Side-chain replacements in a nanobody directed at PurS

A tyrosine, set in a strand between an aspartate and a serine, marked the site examined here, which also took in an acidic helix and nearby loops. The target was PurS, a subunit of phosphoribosylformylglycinamidine synthase from the Terrabacteria group, and the binder was a 126-residue nanobody. All structures and effects on binding were computed, and none was measured.

Target sequence: MEETFSVRVDVMLRQEINDPQGLAIANGLRELGYHEVSKVRAGKRIDLQLRAENAEDAITKADSMASSLLANLVIEDYSITLI

Starting nanobody: QVQLVESGGGPVEAGGSLRLSCAASGRTSSIYVMAWFRQAPGKEREFLSVLFWKTGYTSIADSVKGRFTMSRDPAKITVYLQMNGLKPEDTAVYYCAAQQGNKVYSLKRAREYDDWGQGTQVTVSS

Residues are numbered sequentially along each chain, not by an antibody scheme. In the starting model, the binder's CDR2 residues Phe52, Thr55 and Tyr57 met the target helix around Glu56. In CDR3, Leu107 lay against the target's Asp63, Ser106 against its Tyr78, and Arg109 and Arg111 formed salt bridges with its Asp77. In each round, a script made replacements in the current lead, the best design up to that point.

1. Swapped into the starting design, S106G/D114K greatly boosted predicted binding. In CDR3, Ser106 had rested on the target's Tyr78, whereas glycine only grazed Tyr78 and Asp63. The binder's Val104 gained contact with the target's Ile80, and Leu107 with its Thr60, although Arg109 lost a hydrogen bond to the target's Glu76 backbone. Position 114 made no lasting contact in either form. Glycine may have let the loop settle closer, and lysine may have suited the acidic target from a distance, but their effects were not separated. Both were carried forward.

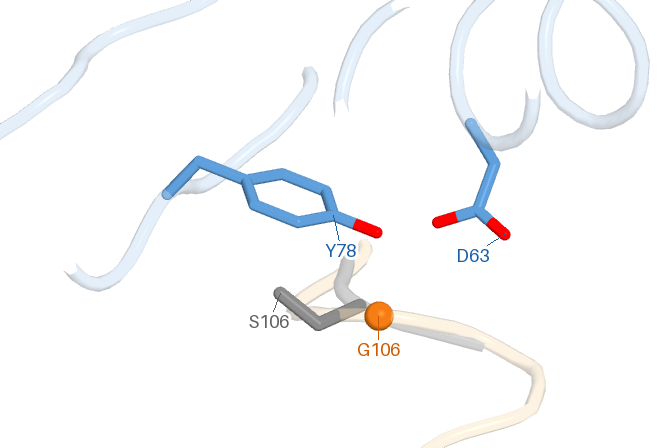
S106G beside the target's Asp63 and Tyr78, with the old side chain in gray, the new one in orange and target residues in blue. Only one of the repeated predictions is pictured each time, with dashes for its possible hydrogen bonds; the description keeps to bonds found in a majority of the models.

2. The modelled interface after F52N/Y57F was plausibly far less stable than the current lead's. The variant could not be placed reliably on the target. In CDR2, Phe52 had covered the target's Glu56 and Ile59, and Tyr57 its Asn54, Glu56 and Asp57. Asparagine offers little nonpolar surface and phenylalanine lacks tyrosine's hydroxyl, so either could have weakened the hold on the helix.

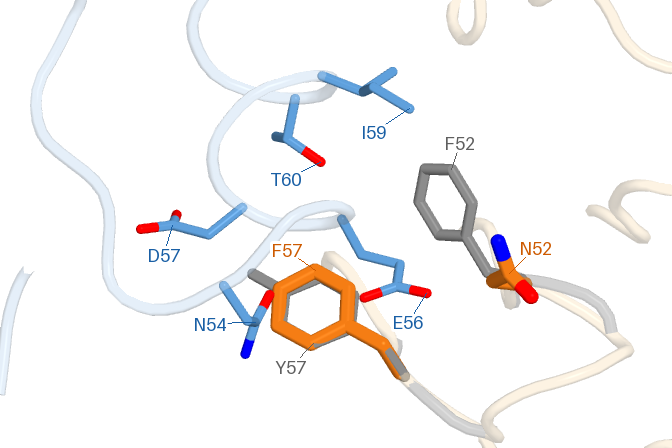
F52N and Y57F with the target's Asn54, Glu56, Asp57, Ile59 and Thr60.

3. Within the binder, Y57H/Y105W/L107H sharply decreased predicted affinity. No dependable complex emerged. The replacements disturbed Tyr57 at the start of the target helix, Tyr105 against the target's Ser79, and Leu107 against its Thr60 and Asp63. Polar histidine may have been a poor substitute for leucine, but any of the three could have been responsible.

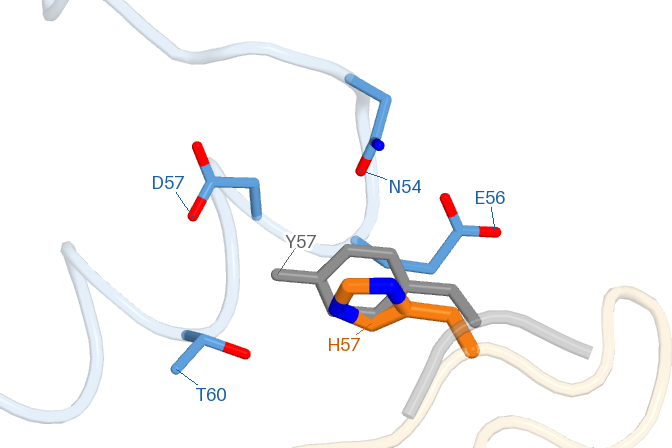
Y57H with the target's Asn54, Glu56, Asp57 and Thr60.

4. Computed binding under F52G/V104I/G106D was severely impaired, and the binder's position became uncertain. Glycine removed the Phe52 ring from the helix. Isoleucine enlarged Val104, which had fitted against the target's Ile59 and Ile80 while hydrogen-bonding to the latter, backbone to backbone. Aspartate at 106 would have brought negative charge near the target's Asp63, another possible cost.

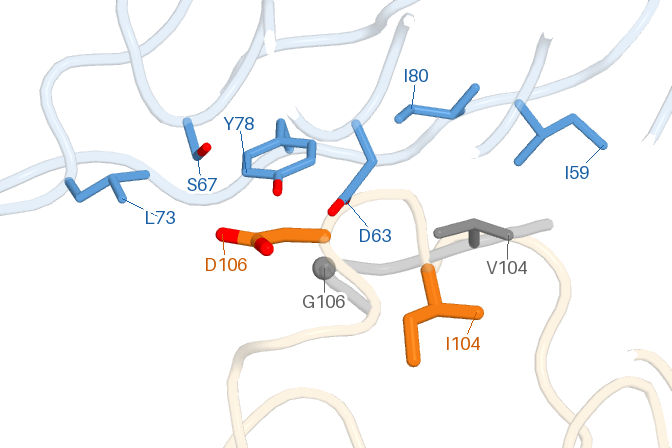
V104I and G106D, laid onto the earlier design's pose, with the target's Ile59, Asp63, Tyr78 and Ile80.

5. The binder bearing Y32I/T55R/R111L underperformed the current lead in predicted binding. Arg55 exchanged threonine's hydrogen bond to the target's Glu56 for a salt bridge, but Leu111 gave up the bridge to Asp77. In CDR1, Ile32 lost tyrosine's faint contact with the target's Ile59, and the contacts gained in round 1 also disappeared. The new ion pair apparently did not offset these losses.

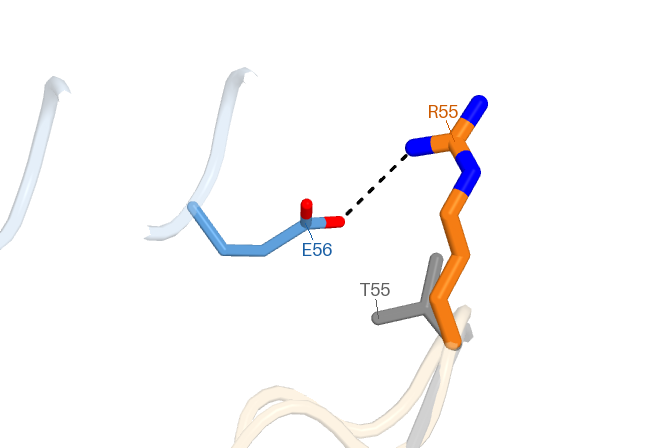
T55R beside the target's Glu56.

6. Introduced into the current lead, Y32F/Y105D/R109F greatly impaired predicted binding. No trustworthy arrangement was obtained. Tyr32 had been peripheral, but Asp105 replaced the ring lying on the target's Ser79 with a charge unsuited to an acidic surface, and Phe109 could not pair with Asp77. These CDR3 replacements seemed the likelier causes.

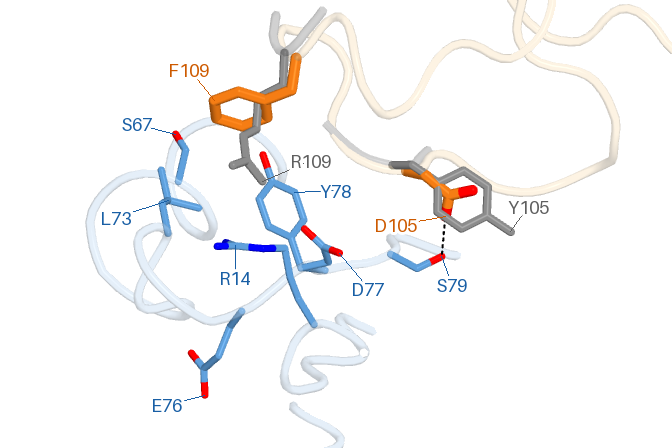
Y105D and R109F with the target's Arg14, Leu73, Asp77, Tyr78 and Ser79.

7. After G106F/L107I/R109S, the computed interface was plausibly less stable. Phe106 made new contact with the target's Leu73 and lay more fully on Tyr78. However, Ile107 kept its backbone hydrogen bond to Asp63 without reaching Thr60, Ser109 lost the bridge to Asp77, and the binder's Val104 no longer nestled against Ile80. The added ring may have cost the loop its fit elsewhere.

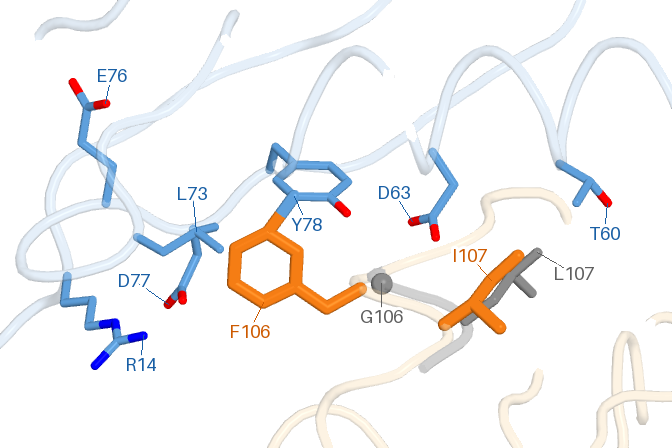
G106F and L107I with the target's Thr60, Asp63, Leu73 and Tyr78.

8. The K103V/K108R/R111S replacements decreased the binder's expected affinity. Positions 103 and 108 remained marginal, the former beside the target's Ser79, Ile80 and Thr81 and the latter beside its Asp63. Ser111 lost the salt bridge to Asp77, and Leu107 left the target's Thr60. As in round 5, the decline accompanied removal of Arg111, suggesting that its bridge mattered.

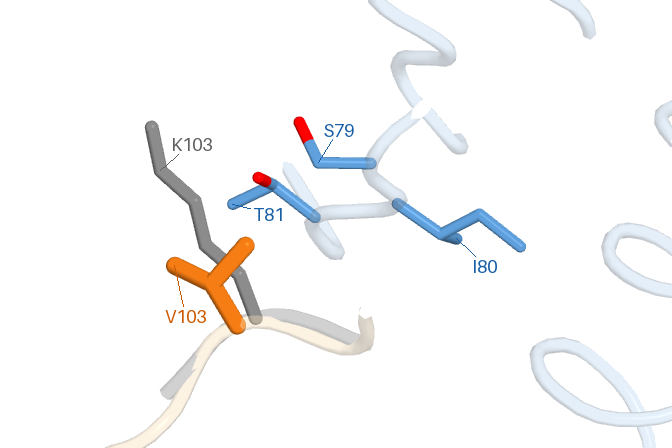
K103V with the target's Ser79, Ile80 and Thr81.

9. Predicted binding under L107H/R109M was heavily impaired. The complex could not be modelled with confidence. Methionine lacked the charge with which Arg109 had engaged the target's Asp77, and histidine displaced the leucine lying on its Thr60 and Asp63. The recurrence of His107 from round 3 suggested that a polar ring fitted poorly here, though it was never tested alone.

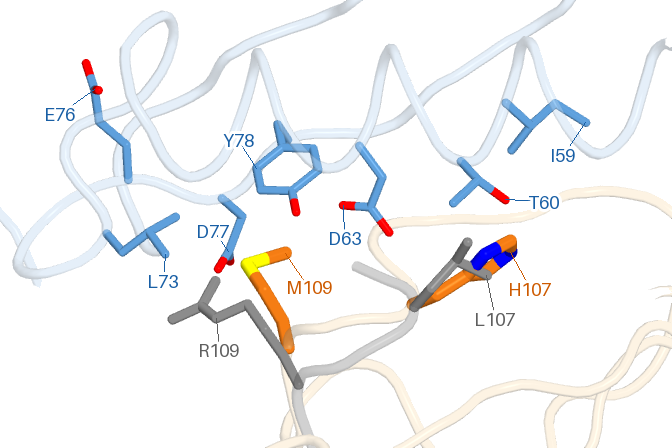
L107H and R109M with the target's Thr60, Asp63, Leu73 and Asp77.

10. The binder bearing F52L/R111A/E112D was predicted to fall far short of the current lead. Leu52 still met the target's Glu56 but no longer reached Ile59, Ala111 lost the Asp77 bridge, and Asp112 kept a negative charge near Asp77. The binder's Tyr57 also lost the target's Asn54, and Leu107 its Thr60. Leucine, though hydrophobic, seemed too small to stand in for the ring.

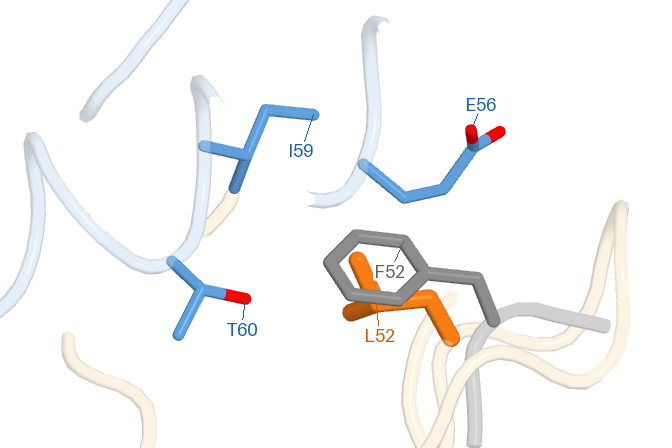
F52L with the target's Glu56, Ile59 and Thr60.

11. Swapped into the current lead, Y57R/R109Q left predicted binding essentially unaltered and was not retained. Arg57 stayed against the target's Asn54 and Glu56, losing Asp57 but forming a salt bridge with Glu56. Gln109 gave up the Asp77 bridge, while the binder's Arg111 gained hydrogen bonds to the target backbone at Leu73 and Glu76. Gains and losses may have balanced, so Arg109 was not indispensable in this setting.

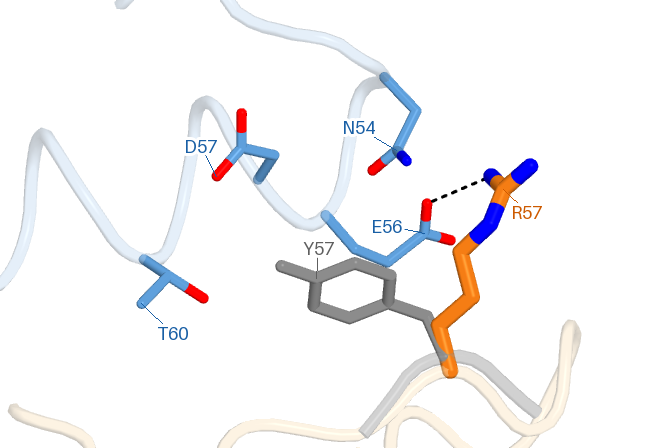
Y57R with the target's Asn54, Glu56, Asp57 and Thr60.

12. The modelled interface after Y57G/S59T/N102R was plausibly much less stable. The binder's Thr59 pressed against and hydrogen-bonded to the target's Thr60, which serine had only brushed, although Leu107 lost that same partner. Position 102 stayed clear of the target. Gly57 surrendered all of tyrosine's contacts with the helix, probably the main cost.

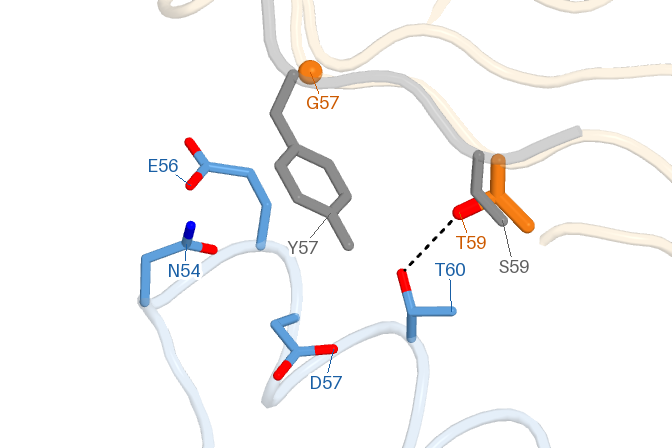
Y57G and S59T with the target's Asn54, Glu56, Asp57 and Thr60.

13. Within the binder, Y32R/T55S did not appreciably alter computed affinity, and the current lead stood. Arg32, like tyrosine, only skimmed the target's Ile59. Ser55 kept the hydrogen bond to Glu56 with less surface contact, suggesting that a hydroxyl sufficed. The contacts gained in round 1 were lost, perhaps offset by new ones from Arg109 to the target's Leu73 backbone and from Arg111 to its Arg14.

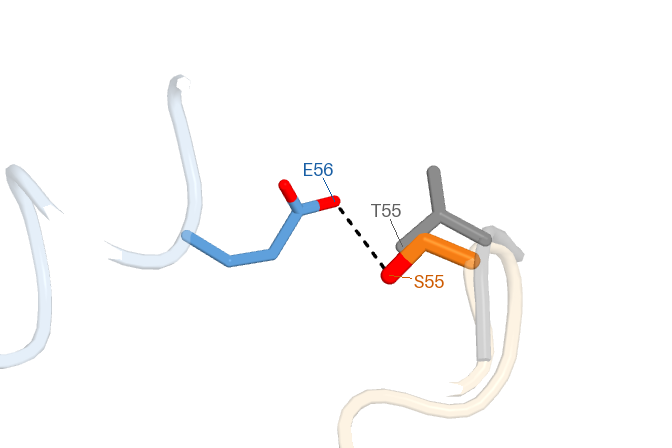
T55S beside the target's Glu56.

14. Predicted binding under Y57W/S59L/R109K was preserved, and the current lead was kept. Trp57 covered the target's Glu56, Asp57 and Thr60 but left Asn54, while the binder's Leu59 also settled on Thr60. Lys109, despite its charge, did not maintain the Asp77 bridge. Broader coverage of the helix may have compensated.

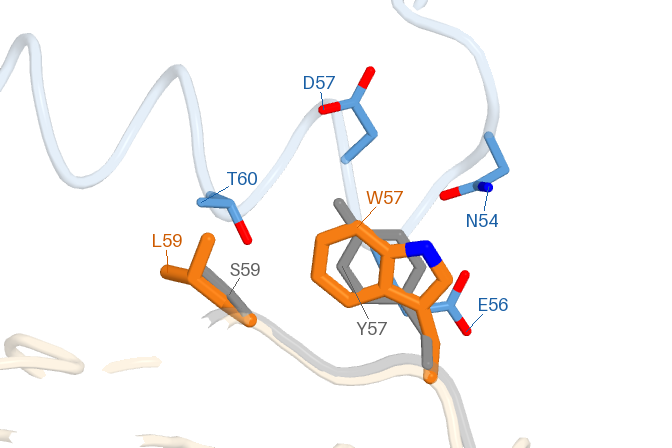
Y57W and S59L with the target's Asn54, Glu56, Asp57 and Thr60.

15. The binder bearing K54E/N102D/E112G far outperformed the current lead in predicted binding. In CDR3, Gly112 removed a carboxylate that had sat near the target's Asp77. The binder's Arg109 gained contact with Tyr78, and Arg111 with Arg14 and Asp77, although Val104 lost its packing against Ile80. Glu54 in CDR2, like the lysine before it, made no lasting contact, and Asp102 only grazed the target's Ile80. Relief of repulsion was a plausible explanation, but E112G was not isolated. All three replacements were carried forward.

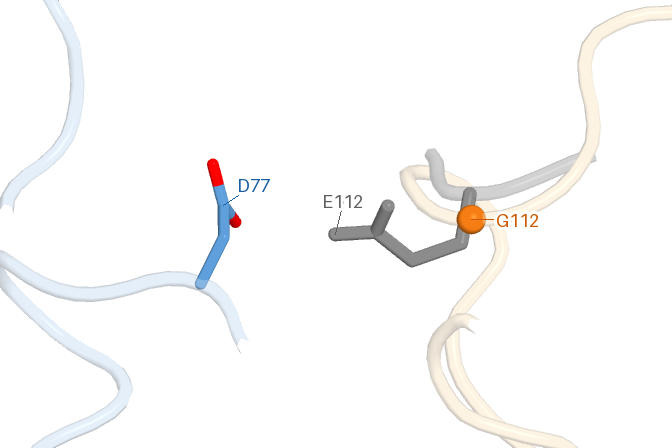
E112G beside the target's Asp77.

16. Introduced into the new lead, S59N/G106Y greatly impaired predicted binding. The binder's Asn59 lay more closely on the target's Thr60 than serine had. Tyr106 spread over Leu73, Asp77 and Tyr78, hydrogen-bonding to Asp77 and the Glu76 backbone. Yet Arg109 lost its Asp77 bridge and its Tyr78 contact, and Arg111 no longer lay as closely against Asp77. The ring appeared to crowd the arginines out.

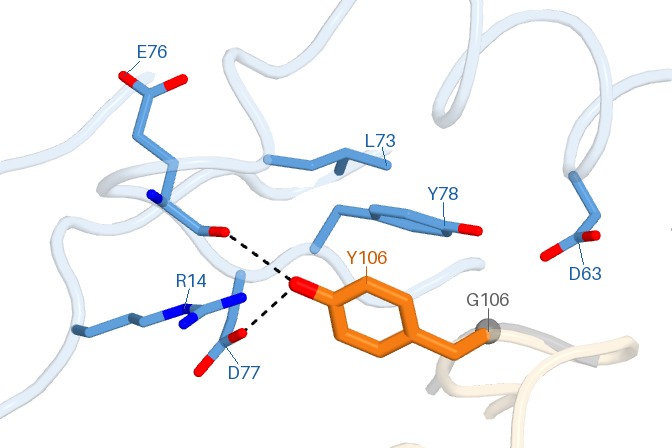
G106Y with the target's Arg14, Asp63, Leu73, Glu76, Asp77 and Tyr78.

The best design overall came from round 15 and carried K54E/N102D/S106G/E112G/D114K. Its interface was modelled with confidence, and its predicted binding far exceeded that of the starting nanobody.

Final nanobody: QVQLVESGGGPVEAGGSLRLSCAASGRTSSIYVMAWFRQAPGKEREFLSVLFWETGYTSIADSVKGRFTMSRDPAKITVYLQMNGLKPEDTAVYYCAAQQGDKVYGLKRARGYKDWGQGTQVTVSS

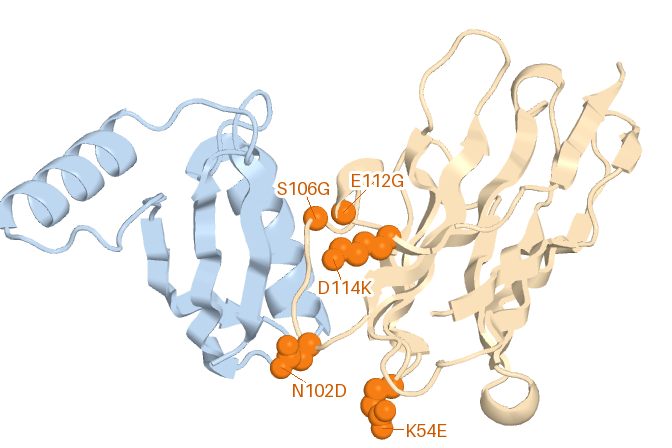
The final complex, with the target in pale blue, the binder in pale orange and side chains differing from the start as orange spheres.

Because replacements always came in groups, preferences at single positions remained inferences. Against the target helix, the predictions favored phenylalanine at binder position 52, covering Glu56 and Ile59, and a small hydroxyl side chain at 55, bonding to Glu56. Position 57 suited a large residue with a hydrogen-bond donor, whether tyrosine, tryptophan or arginine. Leucine was preferred at 107, against the target's Thr60 and Asp63.

Along the target strand, the predictions favored keeping the binder's Val104, whose backbone paired with Ile80, and Tyr105, which lay on Ser79. The target's Asp77 was best served by arginines at 109 and 111, despite the nearby positive charge of its Arg14. Every variant lacking Arg111 fared worse, whereas glutamine or lysine at 109 was tolerated alongside other replacements. Glycine was favored at 106 and 112. The predictions argued against shrinking Phe52, removing the side chain at 57, placing histidine at 107 or an acid at 105, 106 or 112, and filling position 106 with an aromatic ring, even one that made new contacts of its own.